# Mutating a helical minibinder against an ASCH domain

The target was an ASCH domain-containing protein from Lactobacillales.

Target sequence: MQNSQAPETCEAWAFGDSKEMADELSGLVLEGLKTATSSAFEVYQVENEPIPTEGSYSIILDGNQEAVGIIQIQKVTTCAFNQVTEELAIAEGEGDRTLEYWRRVHEEFFRRHLATYGLSFNEEMLIVCEQFELVYAA

Starting design: VIEEIIEAMLEAASNPEAYEEIARNIDEFVEELRRAFRDNPEIVEIFEALVSGMRRNLLRPGGSPSLLRLIGRIFLKILEKQ

Folding the sequences together gives this model.
Amino acid sequence: MQNSQAPETCEAWAFGDSKEMADELSGLVLEGLKTATSSAFEVYQVENEPIPTEGSYSIILDGNQEAVGIIQIQKVTTCAFNQVTEELAIAEGEGDRTLEYWRRVHEEFFRRHLATYGLSFNEEMLIVCEQFELVYAA
Amino acid sequence: VIEEIIEAMLEAASNPEAYEEIARNIDEFVEELRRAFRDNPEIVEIFEALVSGMRRNLLRPGGSPSLLRLIGRIFLKILEKQ
């Protein structure tokens, strides 16, 4: 679950749209339980930003905007929301790691996030799926 | 040069000349990092990726001193682990 509108620079970012989500999800990355993240393709288009490239590095922030680690993007795929697999849900590490949990929380997140751009959630919307490796823990 | 540039990153929010000091010395900084970590090229690759991000932020209007501070803290942590 990636909030692509923050920060203004694309090299450092926090997960989710709250301090609690950023702390929880970055903690999962540091524990090795979270190795993937998903974001809305349309947001990249609206912001005129390129999707992440394989091999690039990102600084991961906690809920206080403090750097907690560095990840390296290993794979970037794009698929429809309703085509996301249980394997991706497991890799995202959230909740009970089921696809049902992943779909519920991500629909809720994308509805809030897309609304800030005047956009709507739908199950066929494109998701940018990034698989990554933690390469440095702060 | 290494410590000097890291200090500039950490103080960018309160030192308006920090951006220019970083830009002026960044190539030497990278060369010193390459020498210091020549036996661990994985760390150099991470440093060079962070430097690339710094150059992009230094060139943008309204660049982020808080991002420079975050990068400086990461460099310190990496150096401390060595």
């Amino acid at each position: 679950m990636q909030n692509s509108q923050a920060p203004e620079t694309c090299e450092a970012w926090a997960f989710g749209d709250s301090k609690e989500m950023a702390d929880e999800l970055s903690g999962l990355v540091l524990e090795g339980l979270k190795t993937a993240t998903s974001s809305a393709f349309e947001v990249y288009q609206v912001e005129n930003e390129p999707i992440p490239t394989e091999g690039s590095y990102s600084i991961i922030l906690d809920g206080n905007q403090e750097a907690v680690g560095i990840i390296q993007i290993q794979k970037v795929t794009t698929c429809a929301f309703n085509q996301v697999t249980e394997e991706l849900a497991i890799a995202e590490g959230e909740g009970d790691r089921t696809l049902e949990y992943w779909r519920r929380v991500h629909e809720e997140f994308f509805r809030r996030h897309l609304a800030t751009y005047g956009l709507s959630f739908n199950e066929e919307m494109l998701i940018v799926c990034e698989q990554f490796e933690l390469v440095y823990a702060a | 040069v290494i410590e000097e540039i890291i200090e500039a990153m950490l103080e960018a929010a309160s030192n308006p000349e920090a951006y220019e000091e970083i830009a002026r010395n960044i190539d030497e900084f990278v060369e010193e990092l390459r020498r210091a970590f020549r036996d661990n090229p994985e760390i150099v690759e991470i440093f060079e990726a962070l430097v690339s991000g710094m150059r992009r932020n230094l060139l943008r209007p309204g660049g982020s001193p808080s991002l420079l501070r975050l990068i400086g803290r990461i460099f310190l942590k990496i150096l401390e682990k060595q």

All structures and binding effects here came from computation rather than measurement.

The 82-residue binder laid its third and fourth helices across the target's strands. Its I46, L50 and I74 covered a hydrophobic patch around target Y57, I59 and I70, with E45 and A49 also against Y57. Binder K77, I78 and K81 gathered at target Y136. At the edges, binder R56 formed a salt bridge with target E11, as did R69 and R73 with target E66.

## Round 1: G72->A and I74->A

In helix 4, G72 had no stable target contact, while I74 nestled against target I59, A67 and I70. Against the starting design, the double alanine mutant was predicted to be worse. It could not be placed reliably. Lost hydrophobic bulk at 74 is a plausible cause, though the mutations were not separated.

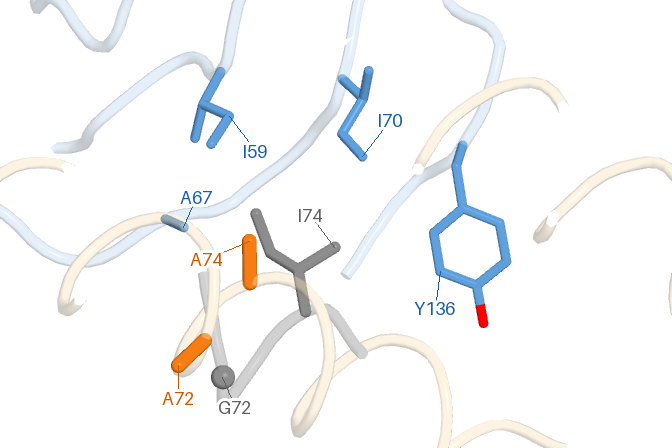
I74->A and G72->A, with old side chains gray, new ones orange, and target I59, A67, I70 and Y136 blue. In every panel, a dashed line is a polar contact in that particular model; the text counts only contacts that most of the models share.

## Round 2: L70->N

Binder L70, in helix 4, rested on target L61, E66 and A67. In silico, L70->N raised affinity, and it was carried forward. The asparagine only grazed target Q65 and A67, and binder K77 and K81 lost contacts around target Y136. A polar residue may suit this loop edge, but the contacts do not explain the gain.

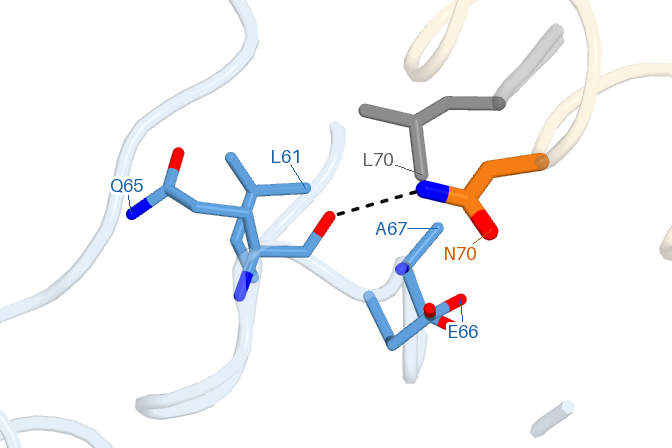
L70->N beside target L61, Q65, E66 and A67.

## Round 3: E45->P

E45, in helix 3, now only brushed target Y57. Given E45->P, the binder was expected to bind no differently, and glutamate stayed. The proline's backbone hydrogen-bonded to Y57, and binder I74 regained target I59. The glutamate side chain apparently contributed little.

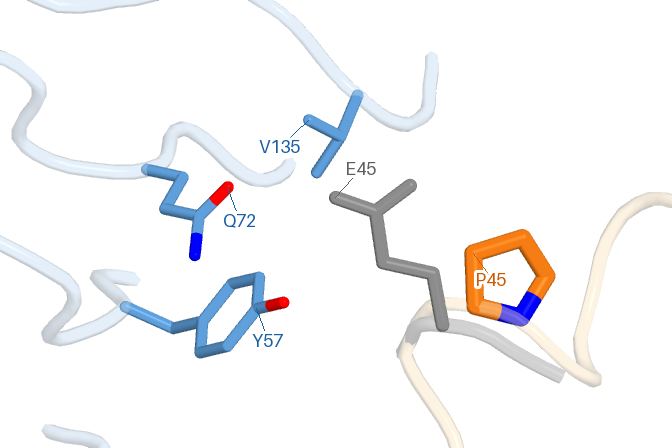
E45->P near target Y57, Q72 and V135.

## Round 4: E42->D and E45->R

In helix 3, E42 leaned on target Y136 and E45 skimmed target Y57. The prediction put this pair behind the best design so far. D42 held no lasting contact, and R45 still only skimmed Y57. Aspartate may be too short to reach Y136, but the charge reversal could also be responsible.

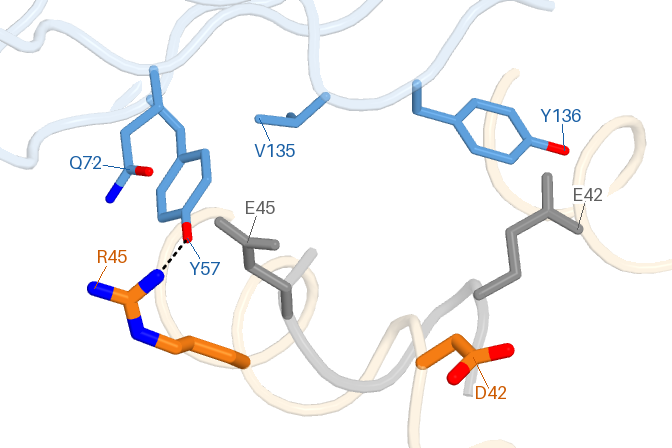
E42->D and E45->R near target Y57, V135 and Y136.

## Round 5: N57->R, I71->H and I74->M

Binder N57 and I71 lightly touched target C10 and I59, respectively, while I74 sat against target I70 and Y136. Relative to the best design so far, the computed result was worse. No dependable binding mode emerged, perhaps because helix 4's hydrophobic face was altered in two places.

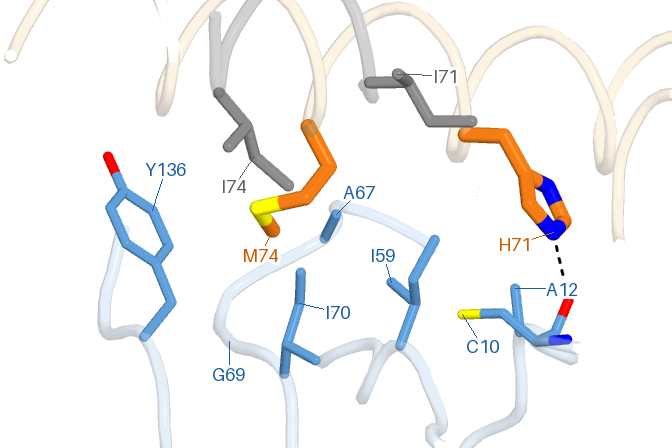
I71->H and I74->M near target C10, I59, I70 and Y136.

## Round 6: E42->M and R60->A

Binder E42 lay against target Y136, and the loop residue R60 just reached target P7. In the model, these mutations lowered affinity. The binder's placement became uncertain, and the modest contacts at stake do not show why.

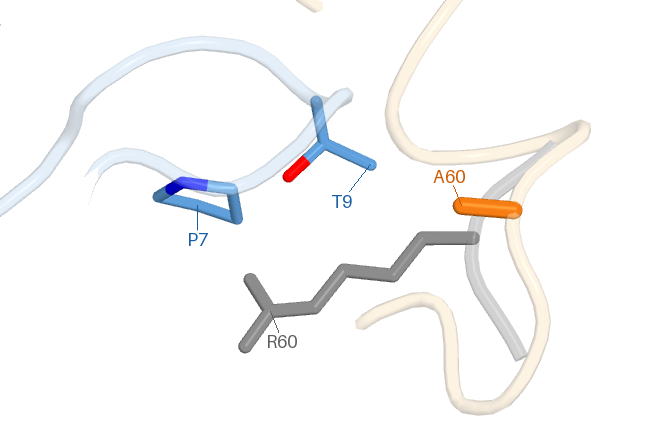
R60->A near target P7 and T9, with the variant laid onto the earlier pose.

## Round 7: E3->R and N70->F

E3, in helix 1, made no regular target contact, and N70 grazed target Q65 and A67. With both mutations, the binder was predicted to bind less well. R3 stayed uninvolved, while F70 pressed against target I59, A67, V68, G69, I70 and A138 in a shifted pose. The ring may have won those contacts by displacing the rest of the interface.

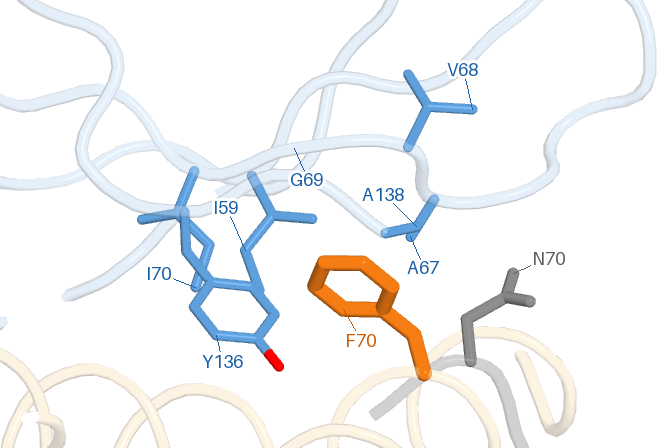
N70->F among target I59, A67, V68, G69, I70 and A138.

## Round 8: G53->R and K77->Q

G53, in helix 3, made glancing contact with target C10, and K77, in helix 4, rested on target A138. This variant came out far behind the best design so far in the prediction. It had no well-defined placement. Arginine may not fit where glycine approached the target, although K77->Q could have contributed.

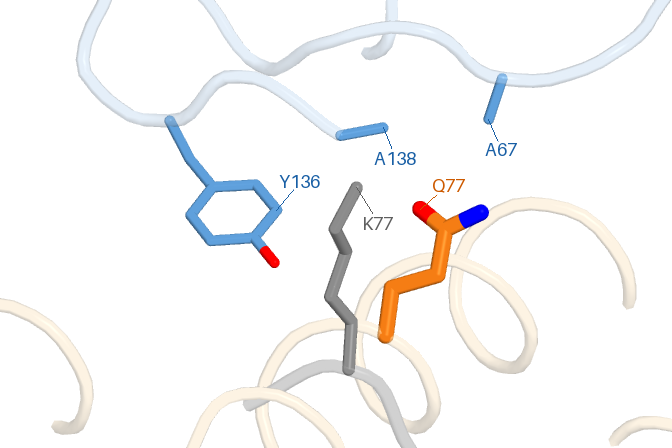
K77->Q near target A67, Y136 and A138.

## Round 9: N70->H

Binder N70 sat at the fringe of target Q65 and A67. Compared with asparagine, histidine was computed to be about equivalent and was not kept. H70 settled against target A12 and L61, and binder K81 recovered a hydrogen bond to the target's A137 backbone. The site seemed to accept either of these polar, largely uncharged residues.

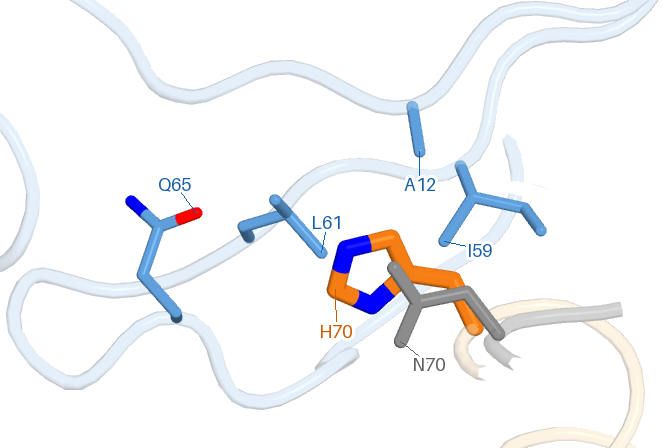
N70->H near target A12, I59, L61 and Q65, with the old binder laid onto the new pose.

## Round 10: I71->Q

I71, in helix 4, had only slight contact with target I59. In silico, I71->Q sharply lowered affinity. No convincing complex formed. So light a contact hardly explains the loss; the isoleucine may also support the binder's own helix packing.

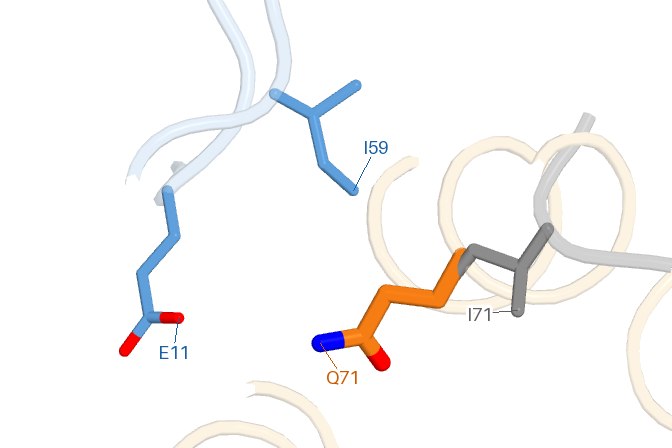
I71->Q near target E11 and I59.

## Round 11: I74->R

Binder I74 was tucked against target I70 and Y136. Given arginine there, the binder was expected to bind far worse. Its position was unresolved, probably because a long, charged side chain is costly to bury on a hydrophobic patch.

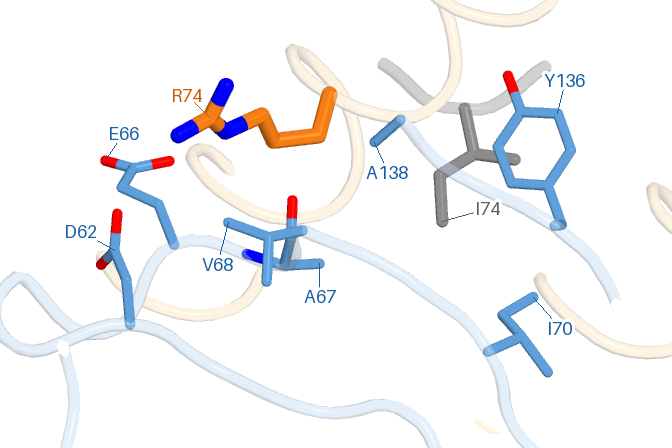
I74->R near target A67, I70 and Y136, with the variant laid onto the earlier pose.

## Round 12: I71->R and R73->E

Binder I71 brushed target I59, and R73 formed a salt bridge with target E66. The modelled pair fell far behind the best design so far. It could not be positioned with confidence. Given round 10, losing the hydrophobic residue at 71 was a likely cause.

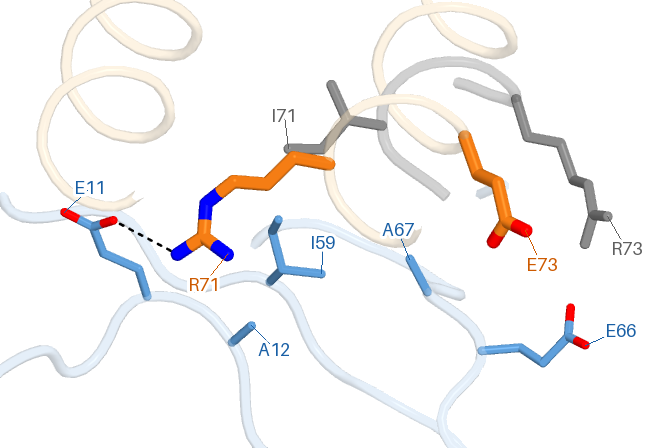
I71->R and R73->E near target E11, I59, E66 and A67.

## Round 13: N70->D, I74->L and I78->V

Along helix 4, N70 skimmed target Q65 and A67, I74 met target I70 and Y136, and I78 also met Y136. Against the best design so far, the predicted outcome was worse. No clear binding mode remained. Aspartate might be repelled by target E66, or the reshaped hydrophobic residues might fit poorly.

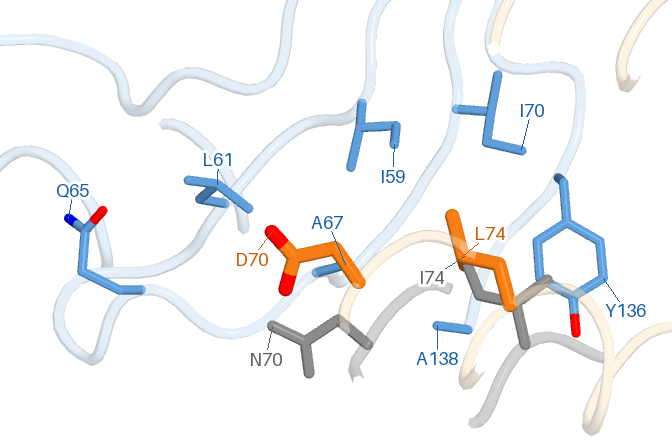
N70->D and I74->L near target L61, Q65, I70 and Y136.

## Round 14: A49->S, R60->K and K77->L

Binder A49 lay on target Y57, R60 grazed target P7, and K77 contacted target A138. Computed affinity dropped with these mutations. S49 kept Y57, K60 lost its contact, and L77 met Y136 and A138, with a backbone hydrogen bond to Y136. Binder I78 and K81 also gained contacts with Y136, while I74 traded it for target I59. These mixed changes single out no cause.

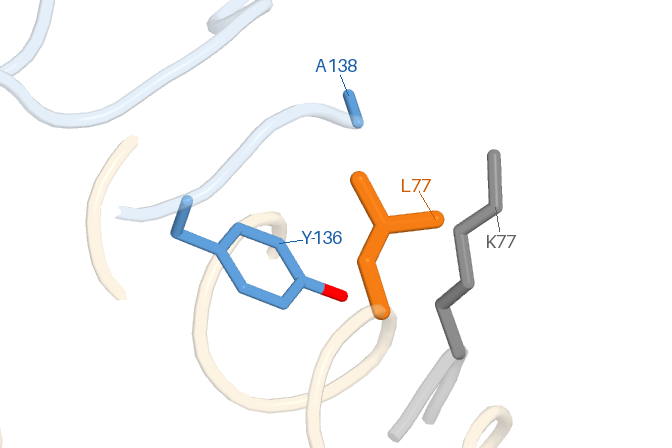
K77->L beside target Y136 and A138.

## Round 15: E42->I and I78->A

Binder E42 and I78 both leaned on target Y136. With these mutations, the binder was predicted to bind about as well, and neither was kept. I42 made no stable contact and A78 scarcely reached Y136, while binder K81 hydrogen-bonded to the target's A137 backbone. Neither original side chain appeared essential.

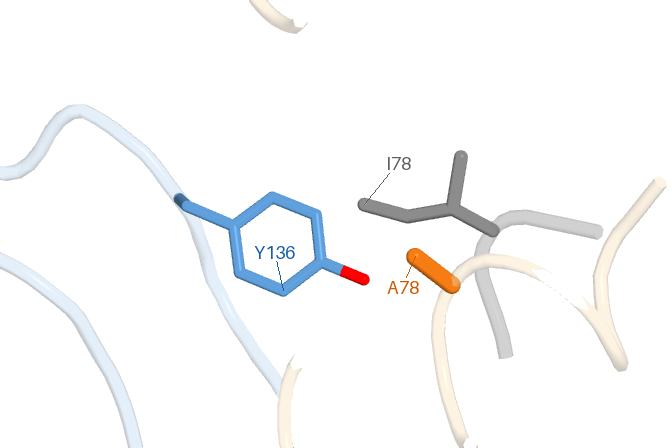
I78->A beside target Y136.

## Round 16: R73->E and K81->S

In helix 4, R73 paired with target E66, while K81 had no persistent contact. The prediction placed this variant far ahead of the best design so far, and both mutations were carried forward. E73 hydrogen-bonded to the target's A67 backbone, S81 stayed free, and binder R56 gained a hydrogen bond to target T9.

A carboxylate accepting a backbone hydrogen bond may anchor the helix better than an exposed salt bridge. However, R73->E was never tried alone, and it had not rescued I71->R in round 12.

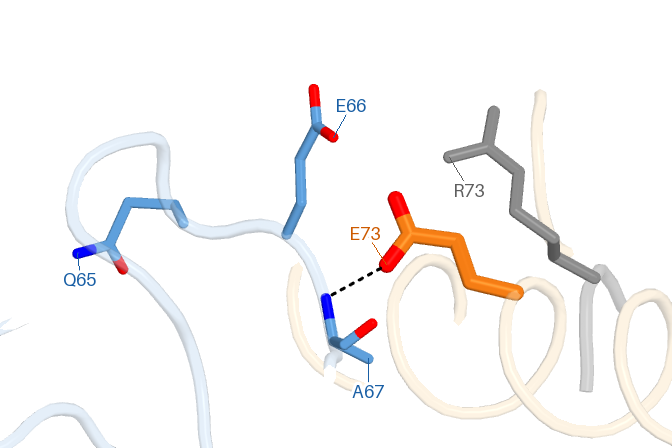
R73->E beside target Q65, E66 and A67.

## Round 17: R56->Q, R69->K and K77->H

Binder R56 hydrogen-bonded to target T9, and R69 to the target's Q65 backbone. K77 bonded to the target's A67 backbone and rested on A138. In silico, the mutations raised affinity, and all were retained. Q56 only brushed T9, K69 preserved the backbone bond, and H77 hydrogen-bonded to target Y136 while lying against it and A138. Binder I43 also reached Y136. Histidine's polar ring may suit that tyrosine, though its contribution was not isolated.

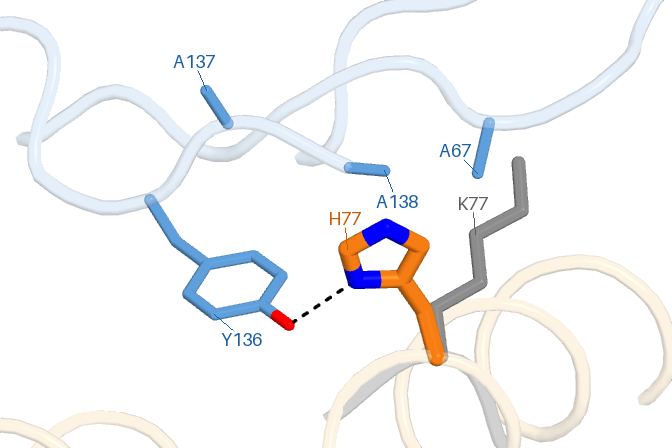
K77->H near target A67, Y136, A137 and A138.

## Round 18: L67->M, I71->A and E73->M

Binder L67 contacted target E11, I71 grazed target I59, and E73 bonded to the target's A67 backbone. Given these mutations, the binder was expected to bind far worse. M67 spread over target C10, E11 and I59, A71 still grazed I59, and binder R60 gained a salt bridge to E11. M73 only skimmed target E66 and A67, while binder N70 lost its hold on target L61 and Q65, and I43 left target Y136. Lost hydrogen bonds to the loop and reduced bulk at 71 may both have mattered.

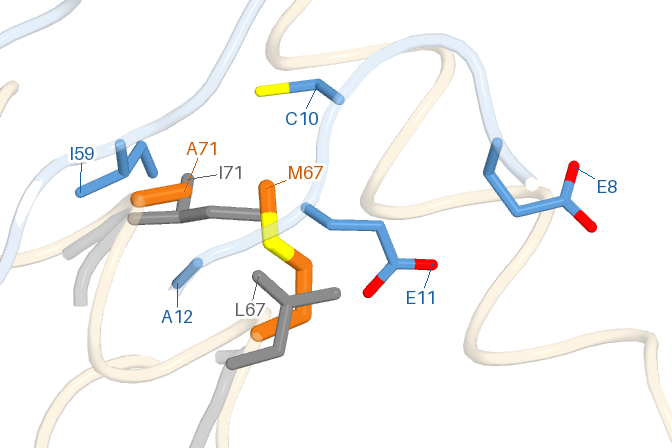
L67->M and I71->A near target C10, E11 and I59.

## What this target wants

The best design came from round 17 and was predicted to bind far better than the start. It carried R56->Q, R69->K, L70->N, R73->E, K77->H and K81->S.

Final sequence: VIEEIIEAMLEAASNPEAYEEIARNIDEFVEELRRAFRDNPEIVEIFEALVSGMRQNLLRPGGSPSLLKNIGEIFLHILESQ

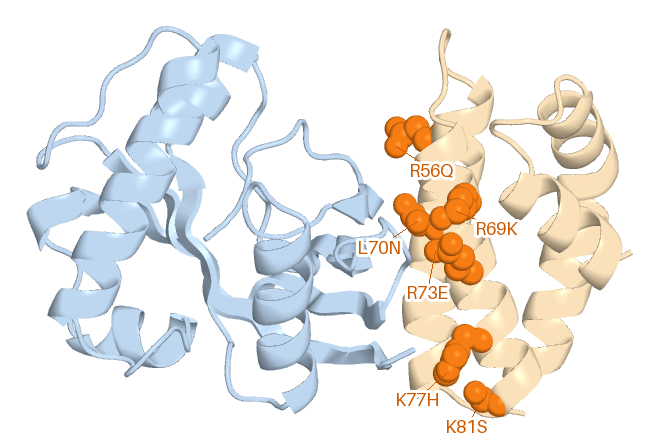
The final complex, with the target pale blue, the binder pale orange and side chains differing from the start as orange spheres.

The predictions favored a hydrophobic center, with binder I46, A49, L50 and I74 covering target Y57, I59 and I70, and I71 alongside. Around it, they favored hydrogen bonds to the target's loop backbone, from K69 and N70 to Q65 and from E73 to A67. In the final model, N70 also lay against target A12, I59 and L61. Binder I43, H77 and I78 surrounded target Y136, although position 78, like 45, appeared tolerant.

The predictions disfavored every variant that replaced binder I71 or I74, and glutamine at 71 or arginine at 74 alone brought a large computed loss. Phenylalanine or aspartate at 70 and arginine at 53 also looked worth avoiding, though each was seen only alongside other mutations.